A binder for this site on a cupin domain-containing protein from unclassified Roseivirga has to satisfy two kinds of chemistry at once. The target's strands and loops mix aromatic rings with positively charged and polar side chains, while its helices present a largely greasy surface. Covering the nonpolar parts helps only if the polar groups buried alongside them find partners to replace water.

The target sequence is: MSHRRSFIATLGLVLASNPLKLLAKTTSKEQTMNSKFYDIASLEKELKSGNRRYLPFLNVDKLRTGLYVLPAGAEDTQQPHEHDEVYYILSGKAKFVAGQNETEVQEGAVLYVKANIEHRFSEIEEELKVLVFFSNMK

The starting binder, a 70-residue minibinder, is: QSFLDGLSEEESEELMMQLMMLMEELQDMFEDVEEMMYFGMDDSETQEMKQQLEENMEMVAQLMEELAQQ

Folding the sequences together gives this model.
Amino acid sequence: MSHRRSFIATLGLVLASNPLKLLAKTTSKEQTMNSKFYDIASLEKELKSGNRRYLPFLNVDKLRTGLYVLPAGAEDTQQPHEHDEVYYILSGKAKFVAGQNETEVQEGAVLYVKANIEHRFSEIEEELKVLVFFSNMK
Amino acid sequence: QSFLDGLSEEESEELMMQLMMLMEELQDMFEDVEEMMYFGMDDSETQEMKQQLEENMEMVAQLMEELAQQ
Repeated sequence: MSHRRSFIATLGLVLASNPLKLLAKTTSKEQTMNSKFYDIASLEKELKSGNRRYLPFLNVDKLRTGLYVLPAGAEDTQQPHEHDEVYYILSGKAKFVAGQNETEVQEGAVLYVKANIEHRFSEIEEELKVLVFFSNMK
Repeated sequence: QSFLDGLSEEESEELMMQLMMLMEELQDMFEDVEEMMYFGMDDSETQEMKQQLEENMEMVAQLMEELAQQ
């Protein structure tokens, strides 16, 4: 074993002791192949088991996607994003506010928001489950 | 003079490849954490993850820069 392999192994141990290492293995190595397949019910289970309202699940050169879940009566505290985005409402009932526009939304609604426009869901009557798409192009 | 000065050409190339793969993984994780924060997940745990990722990316970038100067 060369002396340089000991240094490389030491660096790997320092980085591997970081609790974020498990997240990297889940998001990067196993899911960077040519095609990826997802099941919304499985993603929702992961999101809820982690006590999260948002779960990013695809991040490739030109596209990001995530699952956003807001309980009935919740306050949507999201901030404007630097990329154009599309929301697809998987289920639920609420209002959606973007800039000076407001609309009621339910299952099947498709919403476009231009980059940097302030937006939020409001008056959430039934738990919202939202599929989120971003352009990842800069 | 430095530890990196003693690497063979083959060892240097392999280390650079490993560092590049690690940097890509760190960048992906950083983007995921930032996206979580945009959706209101801005608690102390998430901020800690972001800070640790920044520190790790800086360390890896320094090693890559030093290796490239060999």

Every structure and outcome here comes from computer prediction, and none has been confirmed by experiment. Each variant is compared with the parent, the best design up to that point, and all substitutions are in the binder.

Should a variant with S to G at position 2 and F to G at position 39 bind worse than the parent? Yes, it is predicted to, and it cannot be placed reliably on the target. S2 has no steady contact, but F39 nestles among target Y54, Y68, Q78, H81, V132 and F134. Emptying that pocket is the likelier cause, though the substitutions come together.

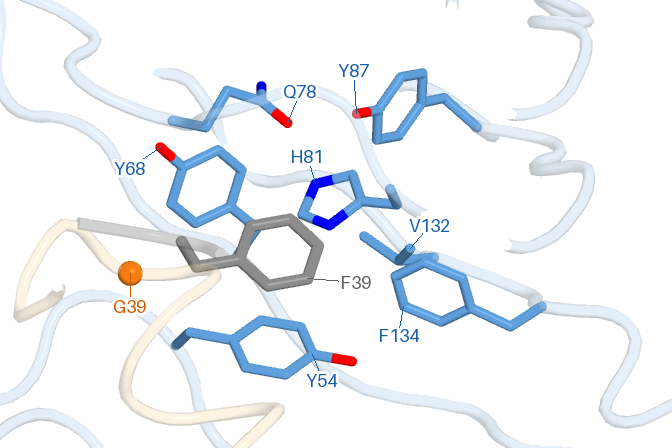
F to G at position 39 among target Y54, Y68, H81 and F134, with the old side chain gray, the new residue orange and the target blue. Here and below, any dashes link polar atoms that lie close in one sampled model; a bond that most other predictions lack is treated as absent in the text.

Is the binder better with E to A at position 35, M to F at position 36 and M to Q at position 41? No, it is predicted to be poorer, with an uncertain binding mode. In the parent, E35 pairs with target R64 and hydrogen-bonds to Y54, and both methionines lean on target R52. Alanine cannot keep those polar bonds, but any of the substitutions could be responsible.

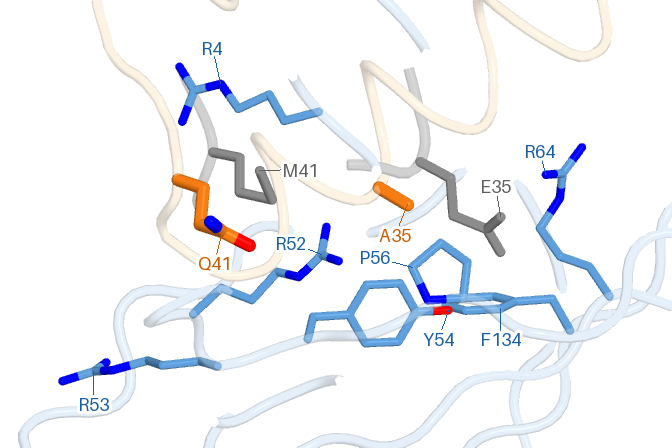
M to Q at position 41 and E to A at position 35, near target R52, Y54 and R64.

Is M to R at position 21 deleterious? No, it is predicted to be neutral. This first-helix methionine has no lasting contact and arginine only grazes target T27, so the parent stays.

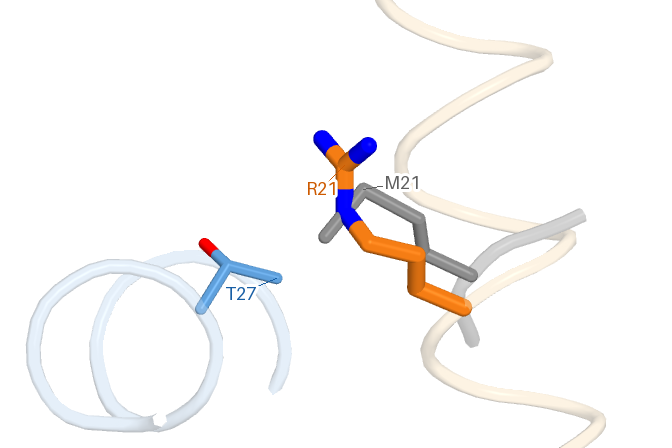
M to R at position 21, beside target T27.

Do E to R at position 35 and L to E at position 63 strengthen binding? No, predicted binding weakens, and no dependable complex emerges. L63 has no steady contact, whereas E35 forms a salt bridge with target R64. Setting one arginine against another plausibly causes repulsion, although that substitution is not tested alone.

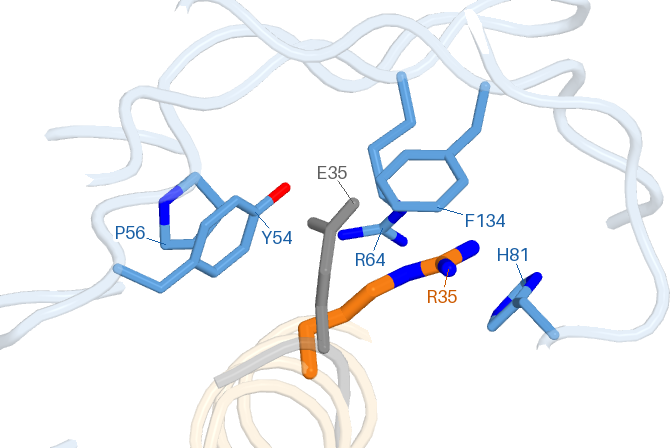
E to R at position 35, near target Y54, R64 and H81.

Does E to A at position 31 make a better binder? No, it is computed to be no different. The hydrogen bond to target N59 disappears, alanine just brushes target R64, and the binder shifts so that Y38 rests on target Q79. That hydrogen bond seems dispensable in this parent.

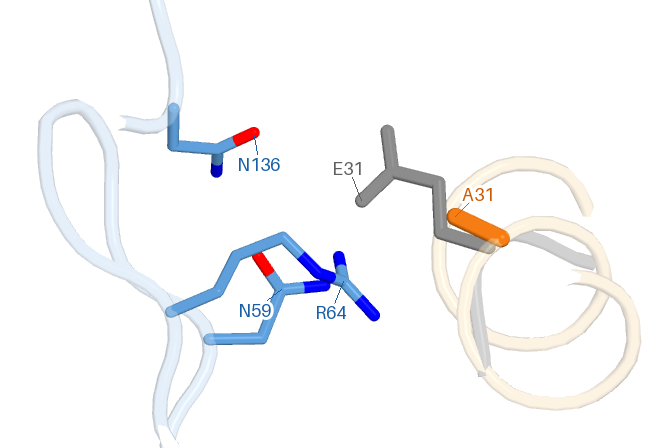
E to A at position 31, near target N59 and R64.

Might F to D at position 3, E to W at position 31 and Q to L at position 52 make a weaker binder? Yes, weaker in the prediction, and its placement is unclear. The original residues meet target F7, N59 and L20, respectively. Since alanine is tolerated at 31, the lost hydrogen bond is a poor explanation; tryptophan's bulk or a charge replacing the greasy F3 may matter more.

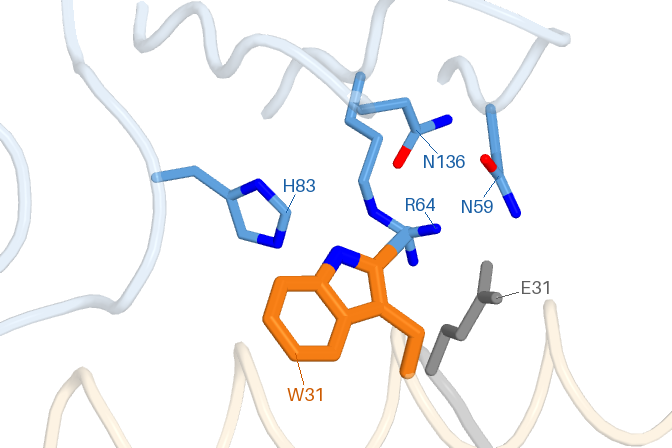
E to W at position 31, near target N59, R64 and N136.

Should E to Q at position 31 with D to K at position 32 bind worse than the parent? Yes, it is expected to, and the model finds no convincing fit. E31 bonds to target N59, and D32 lies against target P56. Removing acids and adding a base probably suits this arginine-bearing face badly.

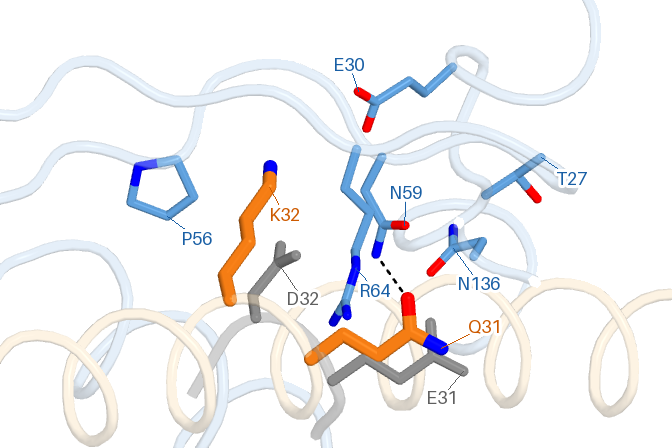
D to K at position 32 and E to Q at position 31, near target P56, N59 and R64.

Is the version with Y to L at position 38 a better binder? Yes, it is predicted to be, and it becomes the parent. Near the end of the first helix, leucine keeps tyrosine's backbone hydrogen bond to target Q79 and its contact with H81, and also packs against Q79 as the binder shifts. The smaller side chain may sit more snugly against this target loop.

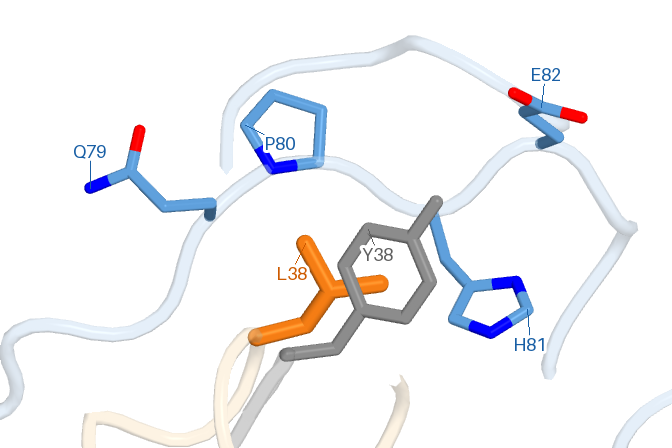
Y to L at position 38, beside target Q79, P80 and H81.

Are E to Q at position 25, M to Q at position 36 and E to D at position 45 deleterious together? Yes, severely so in the prediction, which yields no trustworthy arrangement. E25 hardly reaches target K29 and E45 has no steady partner, but M36 lies on target R52 and P56. That makes the polar replacement at 36 the main suspect, without proving it.

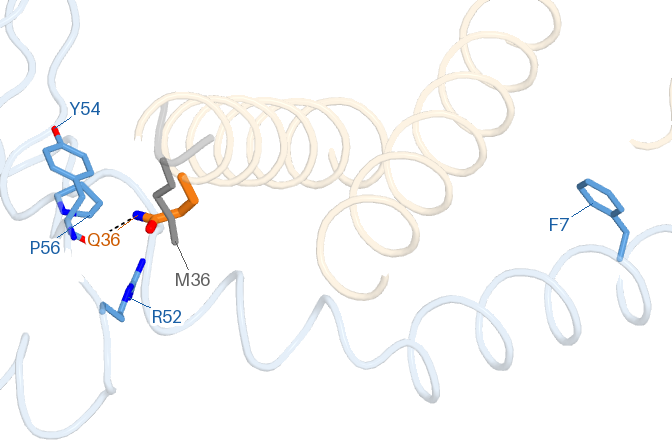
M to Q at position 36, near target R52, Y54 and P56.

Does F to I at position 39 strengthen binding? No, predicted binding is far weaker, and the binder has no clear seat. In this parent, phenylalanine touches target Y54, Y68, Q78 and F134. Isoleucine is also hydrophobic, but it is shorter and branches next to the backbone, so it may fail to reach into the pocket.

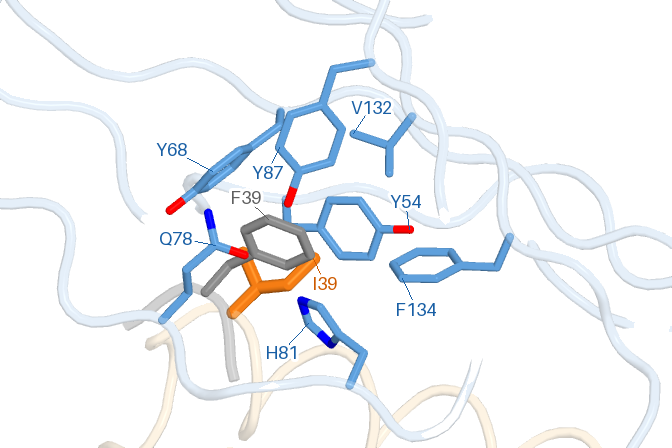
F to I at position 39, among target Y54, Y68, Q78 and F134.

Does M to D at position 41 make a better binder? Yes, the model says it does, and the substitution is carried forward. From the loop between the binder's helices, methionine merely packs on target R52, R53 and Y54. Aspartate stays against the arginines and hydrogen-bonds to the backbone of R53 and Y54, probably anchoring the loop in positive surroundings. Elsewhere, binder D28 and D32 engage target N59, and the backbone of F39 bonds to target Y68.

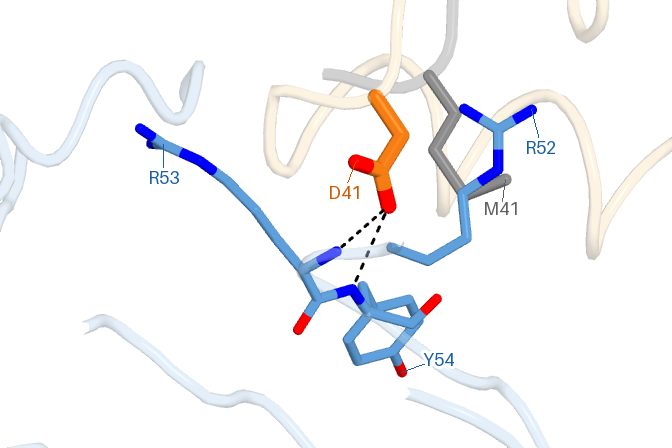
M to D at position 41, beside target R52, R53 and Y54.

Might Q to S at position 18 and G to S at position 40 weaken the binder? Yes, it is predicted to be much weaker. Position 18 makes only glancing contacts either way. Where G40 skims target T77, serine hydrogen-bonds to T77 and Q78, yet binder D28 loses target N59 and binder E31 loses its salt bridge to target R64. The loop may need glycine's flexibility, and new local bonds need not mean a better interface.

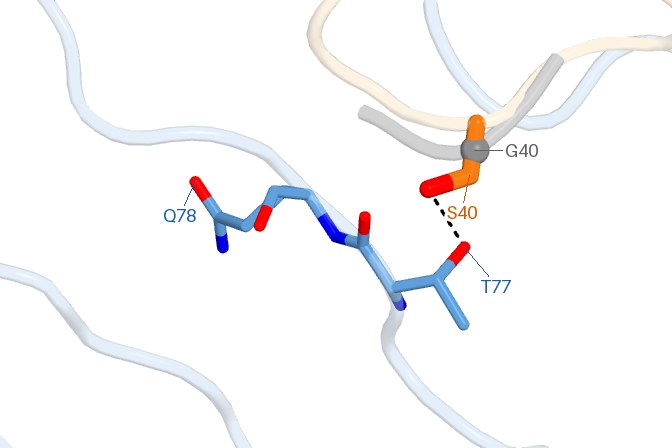
G to S at position 40, beside target T77 and Q78.

Should E to I at position 25, M to E at position 29 and E to D at position 35 bind worse than the parent? No, this variant should bind better according to the prediction, and it becomes the parent. Position 25 trades a salt bridge with target R5 for packing on F7, while position 29 trades packing on target T10 for a salt bridge with R4. The shorter D35 keeps target R64 and Y54 but leaves F134. The binder shifts, and its D28 pairs with target K138; no single substitution can claim the gain.

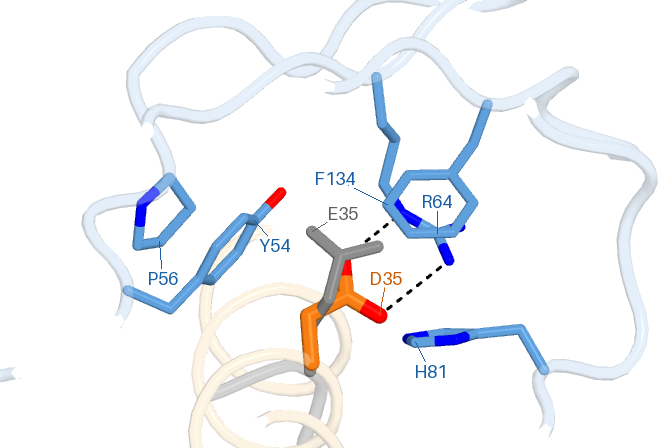
E to D at position 35, near target Y54, R64 and F134.

Is the binder better with F to M at position 39 and M to Q at position 59? Yes, it is predicted to be better, and both are kept. M39 retains target Y54, Y68, Q78 and H81 but gives up V132 and F134. In the second helix, Q59 keeps target L15 and releases G12 and A16. These losses do not explain the improvement, although unbranched, flexible methionine may fit the pocket in a way isoleucine cannot.

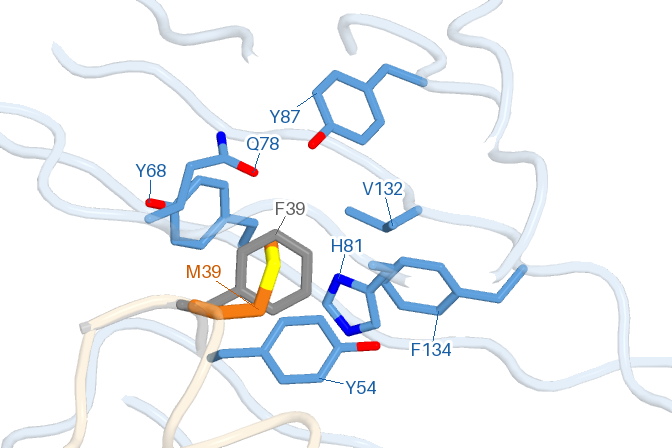
F to M at position 39, among target Y54, Y68, Q78 and H81.

Is M to L at position 36 deleterious? Yes, it is computed to be. Leucine keeps target P56 and picks up M1 and Y54, but loses R52. Methionine's long, pliable chain may be what spans this spot, which would also fit the setbacks of the variants carrying phenylalanine or glutamine here.

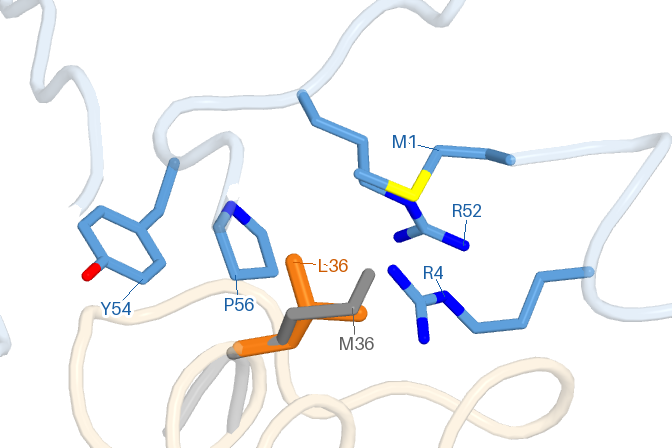
M to L at position 36, near target R52, Y54 and P56.

Does F to W at position 3 strengthen binding? No, predicted binding stays about the same. Near the binder's N terminus, the larger ring keeps target L20 and adds P19, but the extra contact brings no evident benefit, and phenylalanine stays.

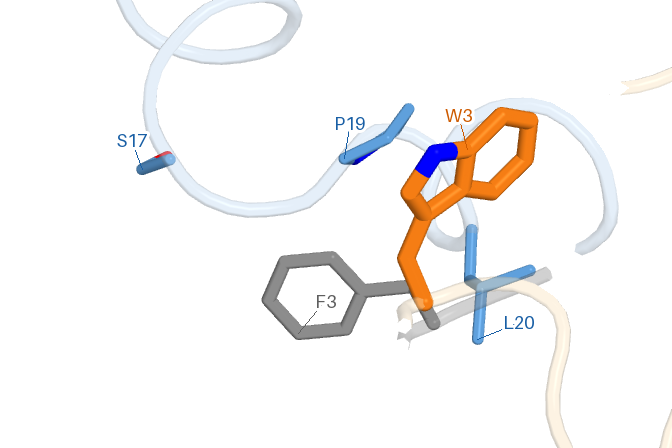
F to W at position 3, beside target P19 and L20.

Do D to S at position 35 and L to R at position 38 make a better binder? No, a worse one in the prediction. Serine replaces the salt bridge to target R64 with a hydrogen bond and loses the bond to target H81. Arginine keeps the backbone link to target Q79 but no longer packs on Q79 or H81, and binder E31 slips off target R64. Either substitution could account for the decline.

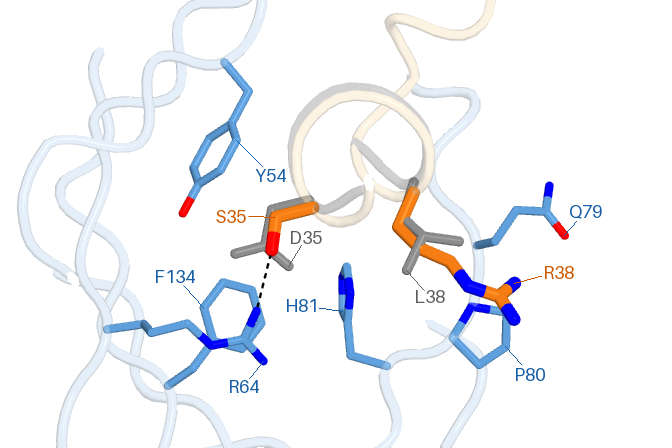
L to R at position 38 and D to S at position 35, near target R64, Q79 and H81.

Might M to S at position 21 make a weaker binder? Not weaker, just equivalent in the model. Methionine has no stable partner and serine scarcely meets target T27, so, as with arginine, this position seems to matter little.

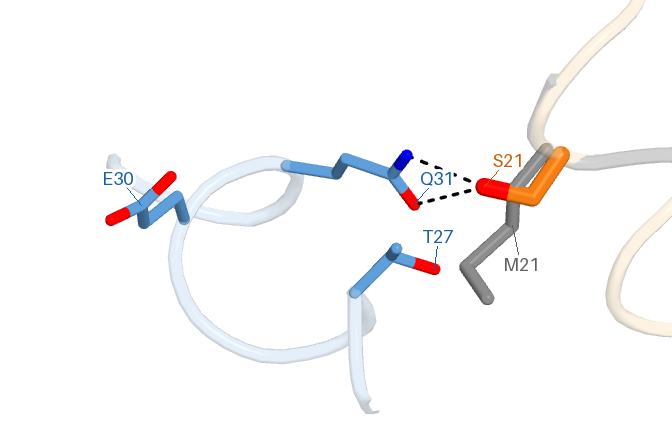
M to S at position 21, near target T27.

Should S to A at position 44 bind worse than the parent? No, it is expected to bind about the same. Neither side chain in this second-helix position holds a contact with the target, and the parent is retained.

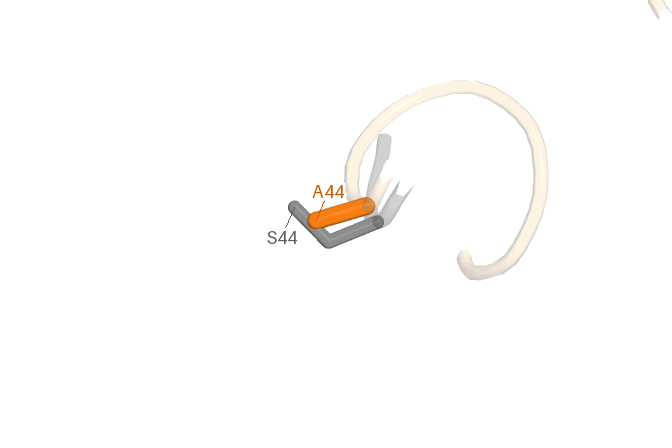
S to A at position 44, with no target residue close enough to be drawn.

The best design overall carries I25, E29, D35, L38, M39, D41 and Q59. It is predicted to bind far better than the starting binder, with a confidently modelled interface.

Its sequence is: QSFLDGLSEEESEELMMQLMMLMEILQDEFEDVEDMMLMGDDDSETQEMKQQLEENMEQVAQLMEELAQQ

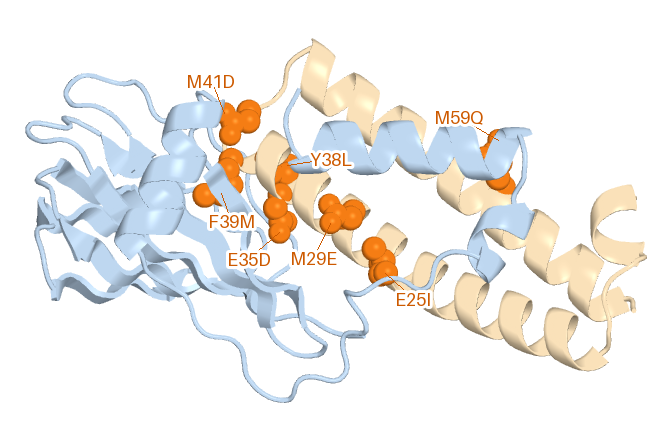
The whole final complex, with the target pale blue, the binder pale orange and the side chains that differ from the start as orange spheres.

The predictions favor a binder anchored by the end of its first helix and the following loop. Position 39 suits methionine or phenylalanine in the pocket lined by target Y54, Y68, Q78 and H81. Position 38 prefers leucine to tyrosine against target Q79 and H81, position 36 prefers methionine over target R52 and P56, and position 41 prefers aspartate bonded to the backbone of target R53 and Y54. Around this core, the favored designs place acids opposite the target's bases: position 35 at R64, position 29 at R4 and position 28 at K138. Nonpolar binder residues such as I25, M49 and L53 cover target F7 and I8, while positions 21 and 44 appear tolerant.

The clearest things to avoid are isoleucine at 39 and leucine at 36. On the less direct evidence of combined substitutions, the predictions also disfavor glycine at 39, serine at 40, removing the acid at 35, and adding positive charge at 32, 35 or 38.